Designing a Minibinder for a Bacillaceae DUF3979 Protein

A phenylalanine sits on a strand of the target, a DUF3979 domain-containing protein from Bacillaceae, where it offers a binder both a backbone to pair with and an aromatic ring to lean on. The binder here is a 66-residue miniprotein. All structures and all effects on binding come from computer modelling, and none is measured.

The target sequence is: MICFLENTFQIKLEKNEKGDFPIIVTDDGIFSEINLKDKPSTYVKFIINEYDELTIDWYVENENRFSVKSLQVHQMILINDHEENSIQFVLERWQSRMFKIQWKPKLHIEFGLYYEVCDDCD

The starting binder is: HERRFGSVRLEYEDDKYKVILFNEKGEEVKEVVSEIKIEDGIVYFDAGKYLIEVYLENLRIYLRER

The two are predicted to dock like this:
Amino acid sequence: MICFLENTFQIKLEKNEKGDFPIIVTDDGIFSEINLKDKPSTYVKFIINEYDELTIDWYVENENRFSVKSLQVHQMILINDHEENSIQFVLERWQSRMFKIQWKPKLHIEFGLYYEVCDDCD
Amino acid sequence: HERRFGSVRLEYEDDKYKVILFNEKGEEVKEVVSEIKIEDGIVYFDAGKYLIEVYLENLRIYLRER
Repeated sequence: MICFLENTFQIKLEKNEKGDFPIIVTDDGIFSEINLKDKPSTYVKFIINEYDELTIDWYVENENRFSVKSLQVHQMILINDHEENSIQFVLERWQSRMFKIQWKPKLHIEFGLYYEVCDDCD
Repeated sequence: HERRFGSVRLEYEDDKYKVILFNEKGEEVKEVVSEIKIEDGIVYFDAGKYLIEVYLENLRIYLRER
């Protein structure tokens, strides 16, 4: 997961002493938390551990408003083009379900059904 | 009660939490301004007439009318 993120968004992600990769998404981009000096009051933080398990926190006005811990990921889908920058996580246990972080054109999070492929159109 | 679930998009804009609901076909069906509350692994988006419940374990979404 980490190398794919680094190559797609042309960034360097740093590992902390626990072996986790803390990552910050703002309106201005995606950053390694270790290298980021100042955070805006609204941002998304996600942590990828050494086992490719995900923790996601959404901060608004410096408060944690939304938190998902120990999310097991089946697939990571990355978009980096002139219209959209986003990361989409397809869940391991529920592969019709996703969690998406977008920062271009605007910072938002999205979760629920994965819509690009209708595998269960009953 | 109608239970519809698809996806939810969250934006913070103009000092408000904007919640955009999508049906199971991926079509936007509703946009509301809500308060957020988290309790016992469920995120509640309280928009007065509507209550949206998101179960964090599996990201299932329920919409309830009050």

That phenylalanine is F111. The binder's first strand runs alongside it, with G6, V8 and L10 making backbone hydrogen bonds to target L113, F111 and I109. Nearby, the target presents the rings of W58 and F66 and the charges of K106 and E110. Each mutant is made from the running best, initially this starting design, and compared with it. Replacements are always in the binder.

What happens when L10Y, in the first strand, is combined with E57I, in a loop? Predicted binding is about the same. The tyrosine keeps the leucine's backbone bond and its contacts with target W58 and I109, but gives up F66 and F111. Binder I36 now meets target F66, which may compensate. Position 57 only grazes target W94 in either form, and neither replacement is kept.

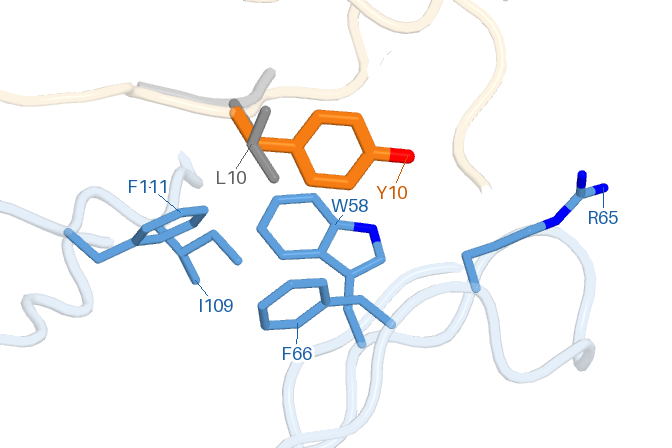
L10Y is shown with the old side chain in gray, the new one in orange, and target W58, R65, F66, I109 and F111 in blue. These views use one predicted model apiece and draw its polar contacts as dashes; only those that persist from model to model count as bonds in the text.

How does lysine fare at the same position, as L10K? Predicted binding is much weaker, and the mutant cannot be placed reliably on the target. The leucine lies among target W58, F66, I109 and F111, so the likely cost is that of pushing a charge into nonpolar surroundings with no partner to balance it.

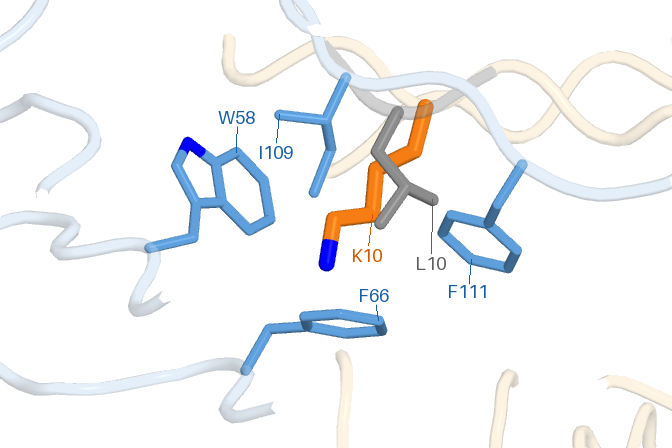
L10K is laid onto the earlier pose, beside target W58, F66, I109 and F111.

What about the next residue along, with E11Y? This leaves predicted binding essentially unchanged. The glutamate's salt bridge to target K106 disappears, but the tyrosine still rests against K106 and H108. That particular bridge appears dispensable, at least with a ring in its place. The starting design remains the running best.

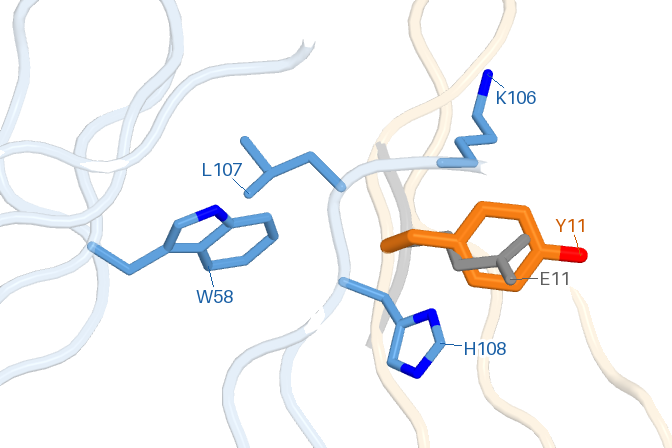
E11Y appears with target W58, K106, L107 and H108.

What do S7F and R9K do together in the first strand? They make predicted binding weaker, and no dependable pose emerges. Both original residues engage target E110, the serine through a hydrogen bond and the arginine through a salt bridge. Disturbing those links or crowding the strand with a ring could be responsible.

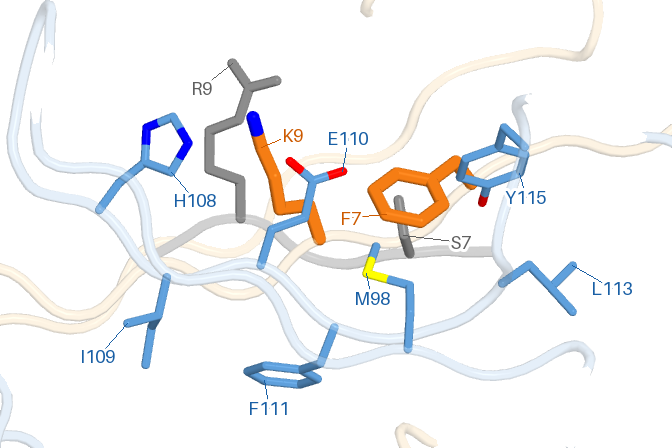
S7F and R9K are laid onto the earlier pose, near target H108, E110, F111 and Y115.

And if L10Y is paired with G6Y? Predicted binding is weaker, with the binder's placement uncertain. G6 normally bonds to the backbone of target L113. Since L10Y is tolerated in another pairing, suspicion falls on putting a bulky residue where glycine was, although G6Y is not tested alone.

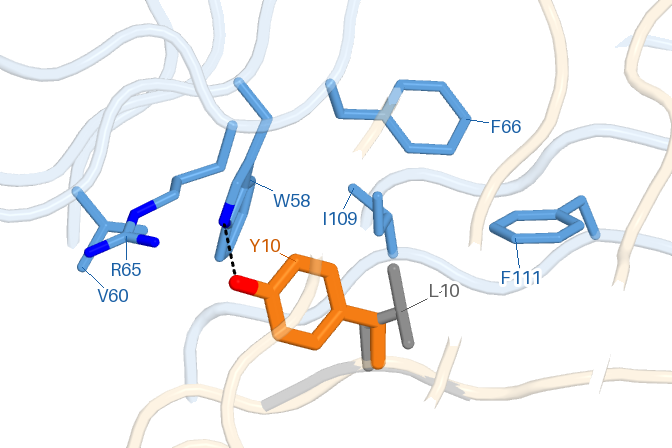
L10Y is shown among target W58, V60, R65, F66, I109 and F111.

What follows from G26V in a loop and L59E in the sixth strand? The mutant has weaker predicted binding, and its pose shifts. L59 nestles against target L91, F99 and F111, whereas the glutamate lies against R97 and L113, plausibly because a charge suits that greasy patch poorly. Position 26 also loses a faint touch on target Y115 and may share the blame.

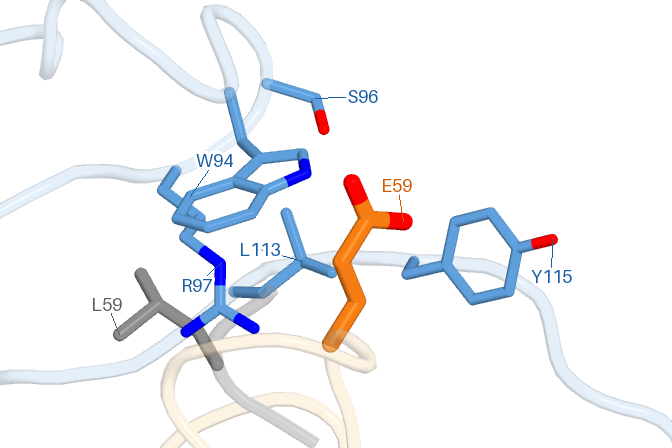
L59E is shown with the old binder laid onto the new pose, near target W94, R97, L113 and Y115.

How does R9K behave alongside S7N? There is little change in predicted binding, so the running best stays. The hydrogen bond and salt bridge to target E110 are both lost, but the asparagine bonds to the backbone of target L113 and touches F111, G112 and Y115. This looks like an even trade, and it suggests that lysine is not the main problem in the S7F mutant.

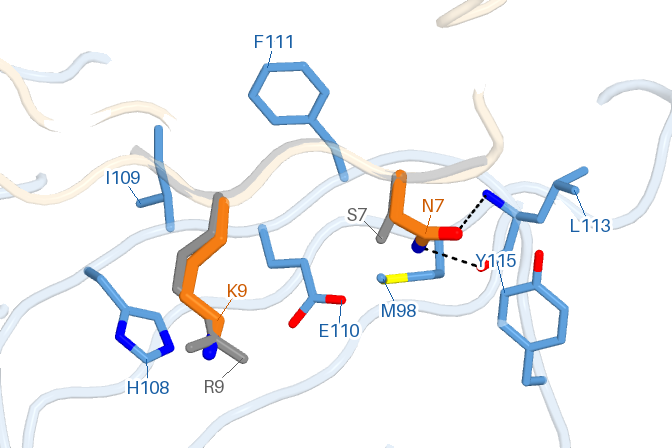
S7N and R9K appear with target H108, E110, F111, L113 and Y115.

What does removing a hydroxyl in the second strand do, with Y17F? Predicted binding is stronger, and this mutant becomes the running best. The ring stays against target W58, V60 and R65 while the hydrogen bond to R65 goes. Elsewhere, binder I36 and I38 reach target F66 and S67, and binder N58 gains a backbone hydrogen bond to target R97, though a few other contacts lapse. A plain ring may suit this largely nonpolar spot better.

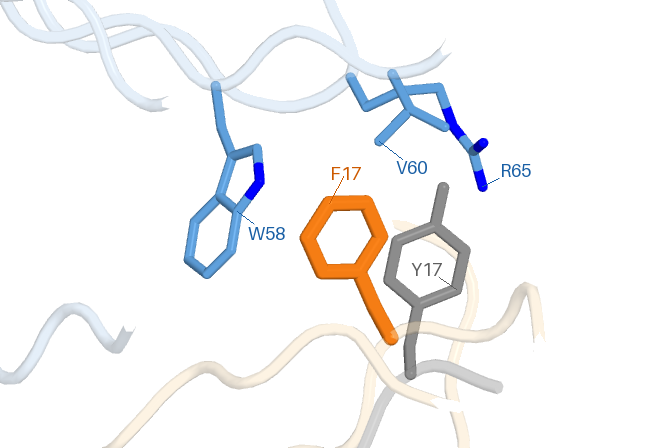
Y17F is shown against target W58, V60 and R65.

With F17 in place, what comes of S7V and L59S? The pair weakens predicted binding and moves the binder. Valine touches target E110 without the serine's hydrogen bond. At 59, the leucine's broad contact with target L91, R97, F99, F111 and G112 gives way to a brush with W94 and Y114. Lost hydrophobic packing is a likely cause, though the two effects are not separated.

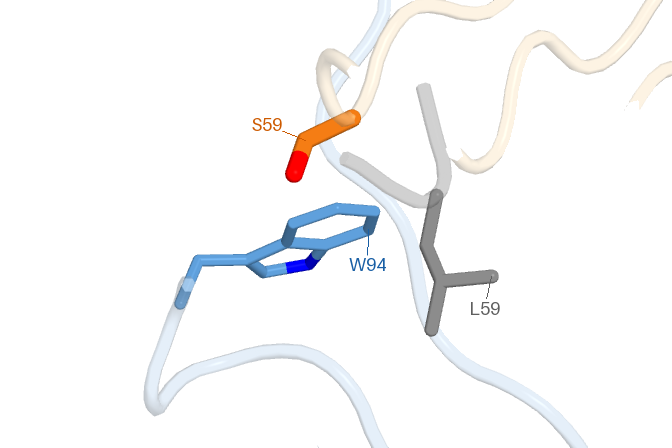
L59S is shown near target W94, with the old binder laid onto the new pose.

What is the effect of E2V in the first strand with V43I in the fourth? Stronger predicted binding makes this the new running best, with both replacements carried forward. V43 hardly reaches target F66, while isoleucine, one carbon larger, settles against it. That is the more visible explanation, since position 2 has no lasting target contact, but removing its charge could also contribute.

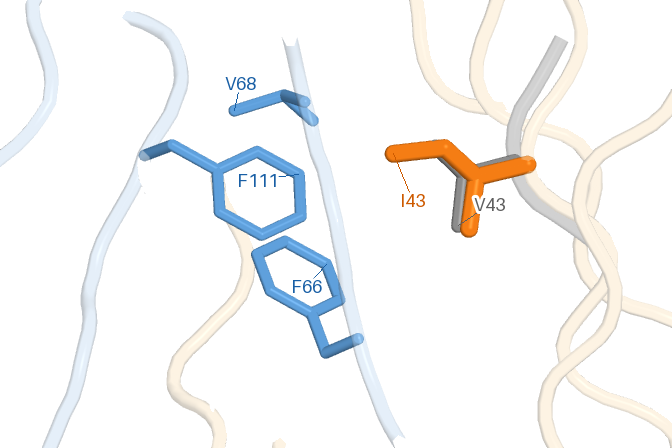
V43I appears with target F66, V68 and F111.

How do two alanines, V8A and S34A, change things? Predicted binding is stronger, and both join the running best. A8 retains the backbone bond and packing with target F111, and binder I61 now reaches that ring too, perhaps because the smaller residue leaves room. Position 34, in the third strand, stays clear of the target, and its share is unknown. The gain comes even though binder R9 loses its salt bridge to target E110.

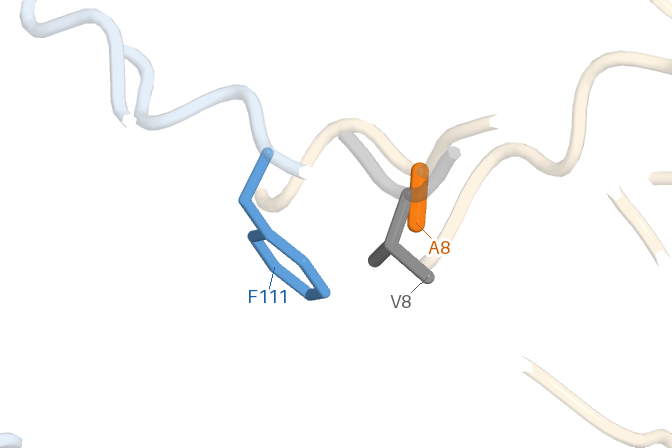
V8A is shown beside target F111.

What if I43L is combined with L59D? Predicted binding becomes far weaker. Leucine at 43 still meets target F66, but the aspartate abandons target L91 and F99 and scarcely reaches R97. Binder N58 and I61 lose their contacts as well. A short, charged side chain probably cannot stand in for leucine on this patch, consistent with the glutamate and serine mutants.

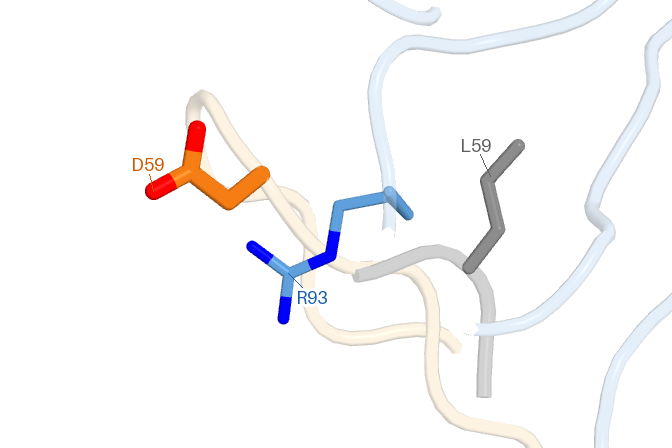
L59D is shown near target R93, with the old binder laid onto the new pose.

Where do A8I and F17E lead? They lead to weaker predicted binding, even though the glutamate forms a hydrogen bond to target W58 and a salt bridge to R65. Those polar links may not repay the loss of a ring against the tryptophan. I8 keeps its hold on target F111 while binder I61 loses contact with it, so crowding at position 8 is another candidate.

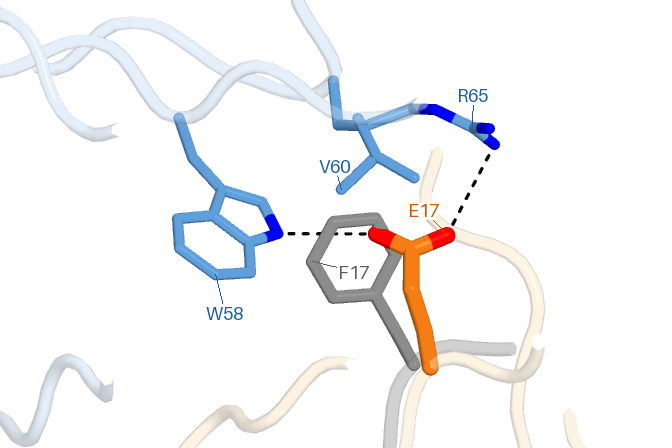
F17E appears with target W58, V60 and R65.

What happens when L10K is accompanied by E11M? Binding is predicted to be much weaker, and there is no trustworthy pose to inspect. The pair removes the leucine lying on target W58 and F66 and the glutamate bridging to target K106. L10K alone has a similar effect on the starting design, so it is probably sufficient here.

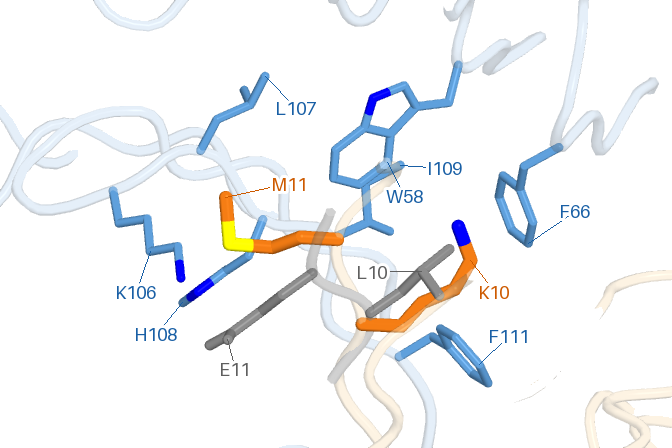
L10K and E11M are laid onto the earlier pose, near target W58, F66, K106 and H108.

How about K25F in a loop with I38L in the third strand? Predicted binding holds roughly steady, and neither is carried forward. L38 adds target F66 to the existing contact with S67, while F25 just skims target Y115. Extra contacts in a model evidently need not add up to a predicted gain.

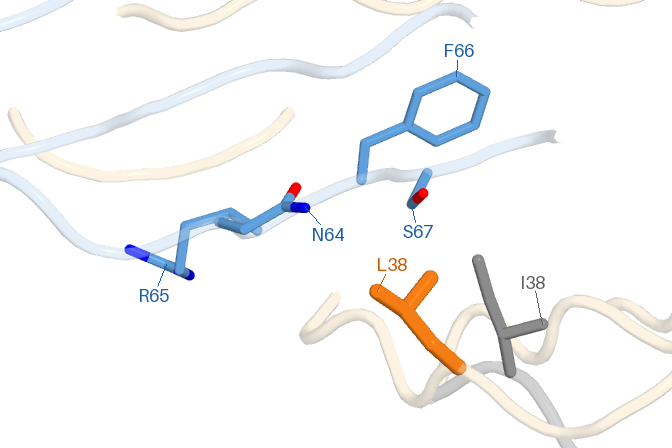
I38L is shown with target N64, R65, F66 and S67.

What do A8H and L59M do as a pair? They leave predicted binding far weaker and the pose unresolved. Methionine is hydrophobic like the leucine it replaces, whereas histidine brings a bulky polar ring to where alanine sits against target F111. The histidine seems the likelier cause, but the patch at target L91 and F99 may also need leucine's branched shape.

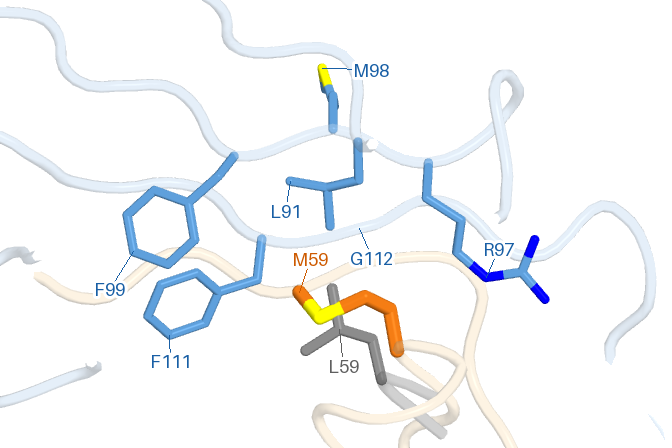
L59M appears among target L91, R97, M98, F99, F111 and G112.

What does one added carbon do in the fifth strand, with V54I? The result is weaker predicted binding. Both valine and isoleucine lie against target F111, and no other contact changes, so the contacts do not explain the loss. Space around the ring may simply be tight.

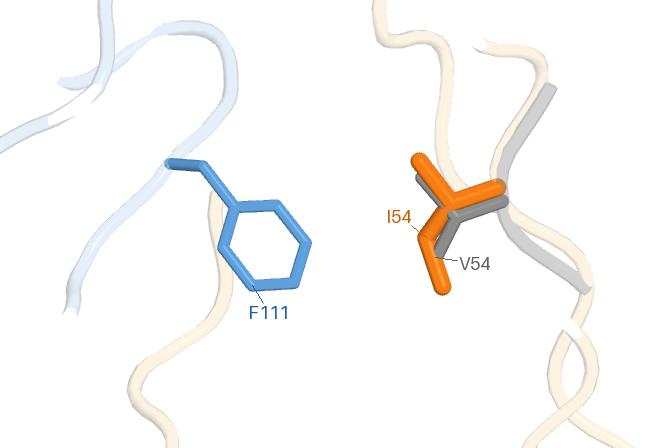
V54I is shown beside target F111.

How does the first strand respond to R9E and E13Y? Predicted binding is much weaker. E9 gains a hydrogen bond to target H108 but brings a negative charge close to target E110. Y13 gives up the glutamate's salt bridge to target K106 and finds no stable contact in return. Repulsion and lost attraction may both contribute.

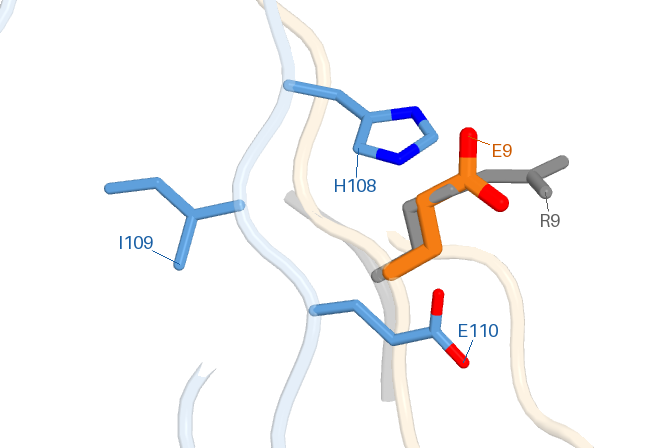
R9E appears with target H108, I109 and E110.

The best design overall carries E2V, V8A, Y17F, S34A and V43I. Its predicted binding is far stronger than that of the starting design, and its interface is modelled with confidence.

Its sequence is: HVRRFGSARLEYEDDKFKVILFNEKGEEVKEVVAEIKIEDGIIYFDAGKYLIEVYLENLRIYLRER

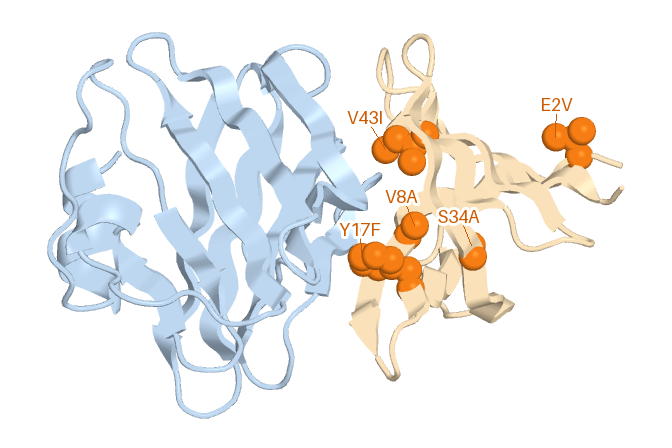
The whole final complex shows the target in pale blue and the binder in pale orange, with side chains that differ from the start as orange spheres.

What, then, does this target want from a binder? The predictions favor a first strand whose positions 6, 8 and 10 pair with the backbone of target L113, F111 and I109, backed by closely fitted hydrophobic side chains. Leucine at 10 covers target W58 and F66, with tyrosine apparently tolerated. Phenylalanine at 17 is preferred to tyrosine against target W58, V60 and R65, and valine at 54 to isoleucine against target F111. On the less direct evidence of paired replacements, the predictions also favor glycine at 6, alanine at 8, isoleucine at 43 to reach target F66, and leucine at 59 on target L91 and F99.

The polar positions 7 and 11 appear more forgiving, although the modelled charges argue for a positive residue at 9, near target E110, and an acidic one at 13, near target K106. The predictions disfavor charge at 10, 17 or 59 and bulk at 6 or 8, and they suggest caution about trading hydrophobic packing for a new hydrogen bond or salt bridge.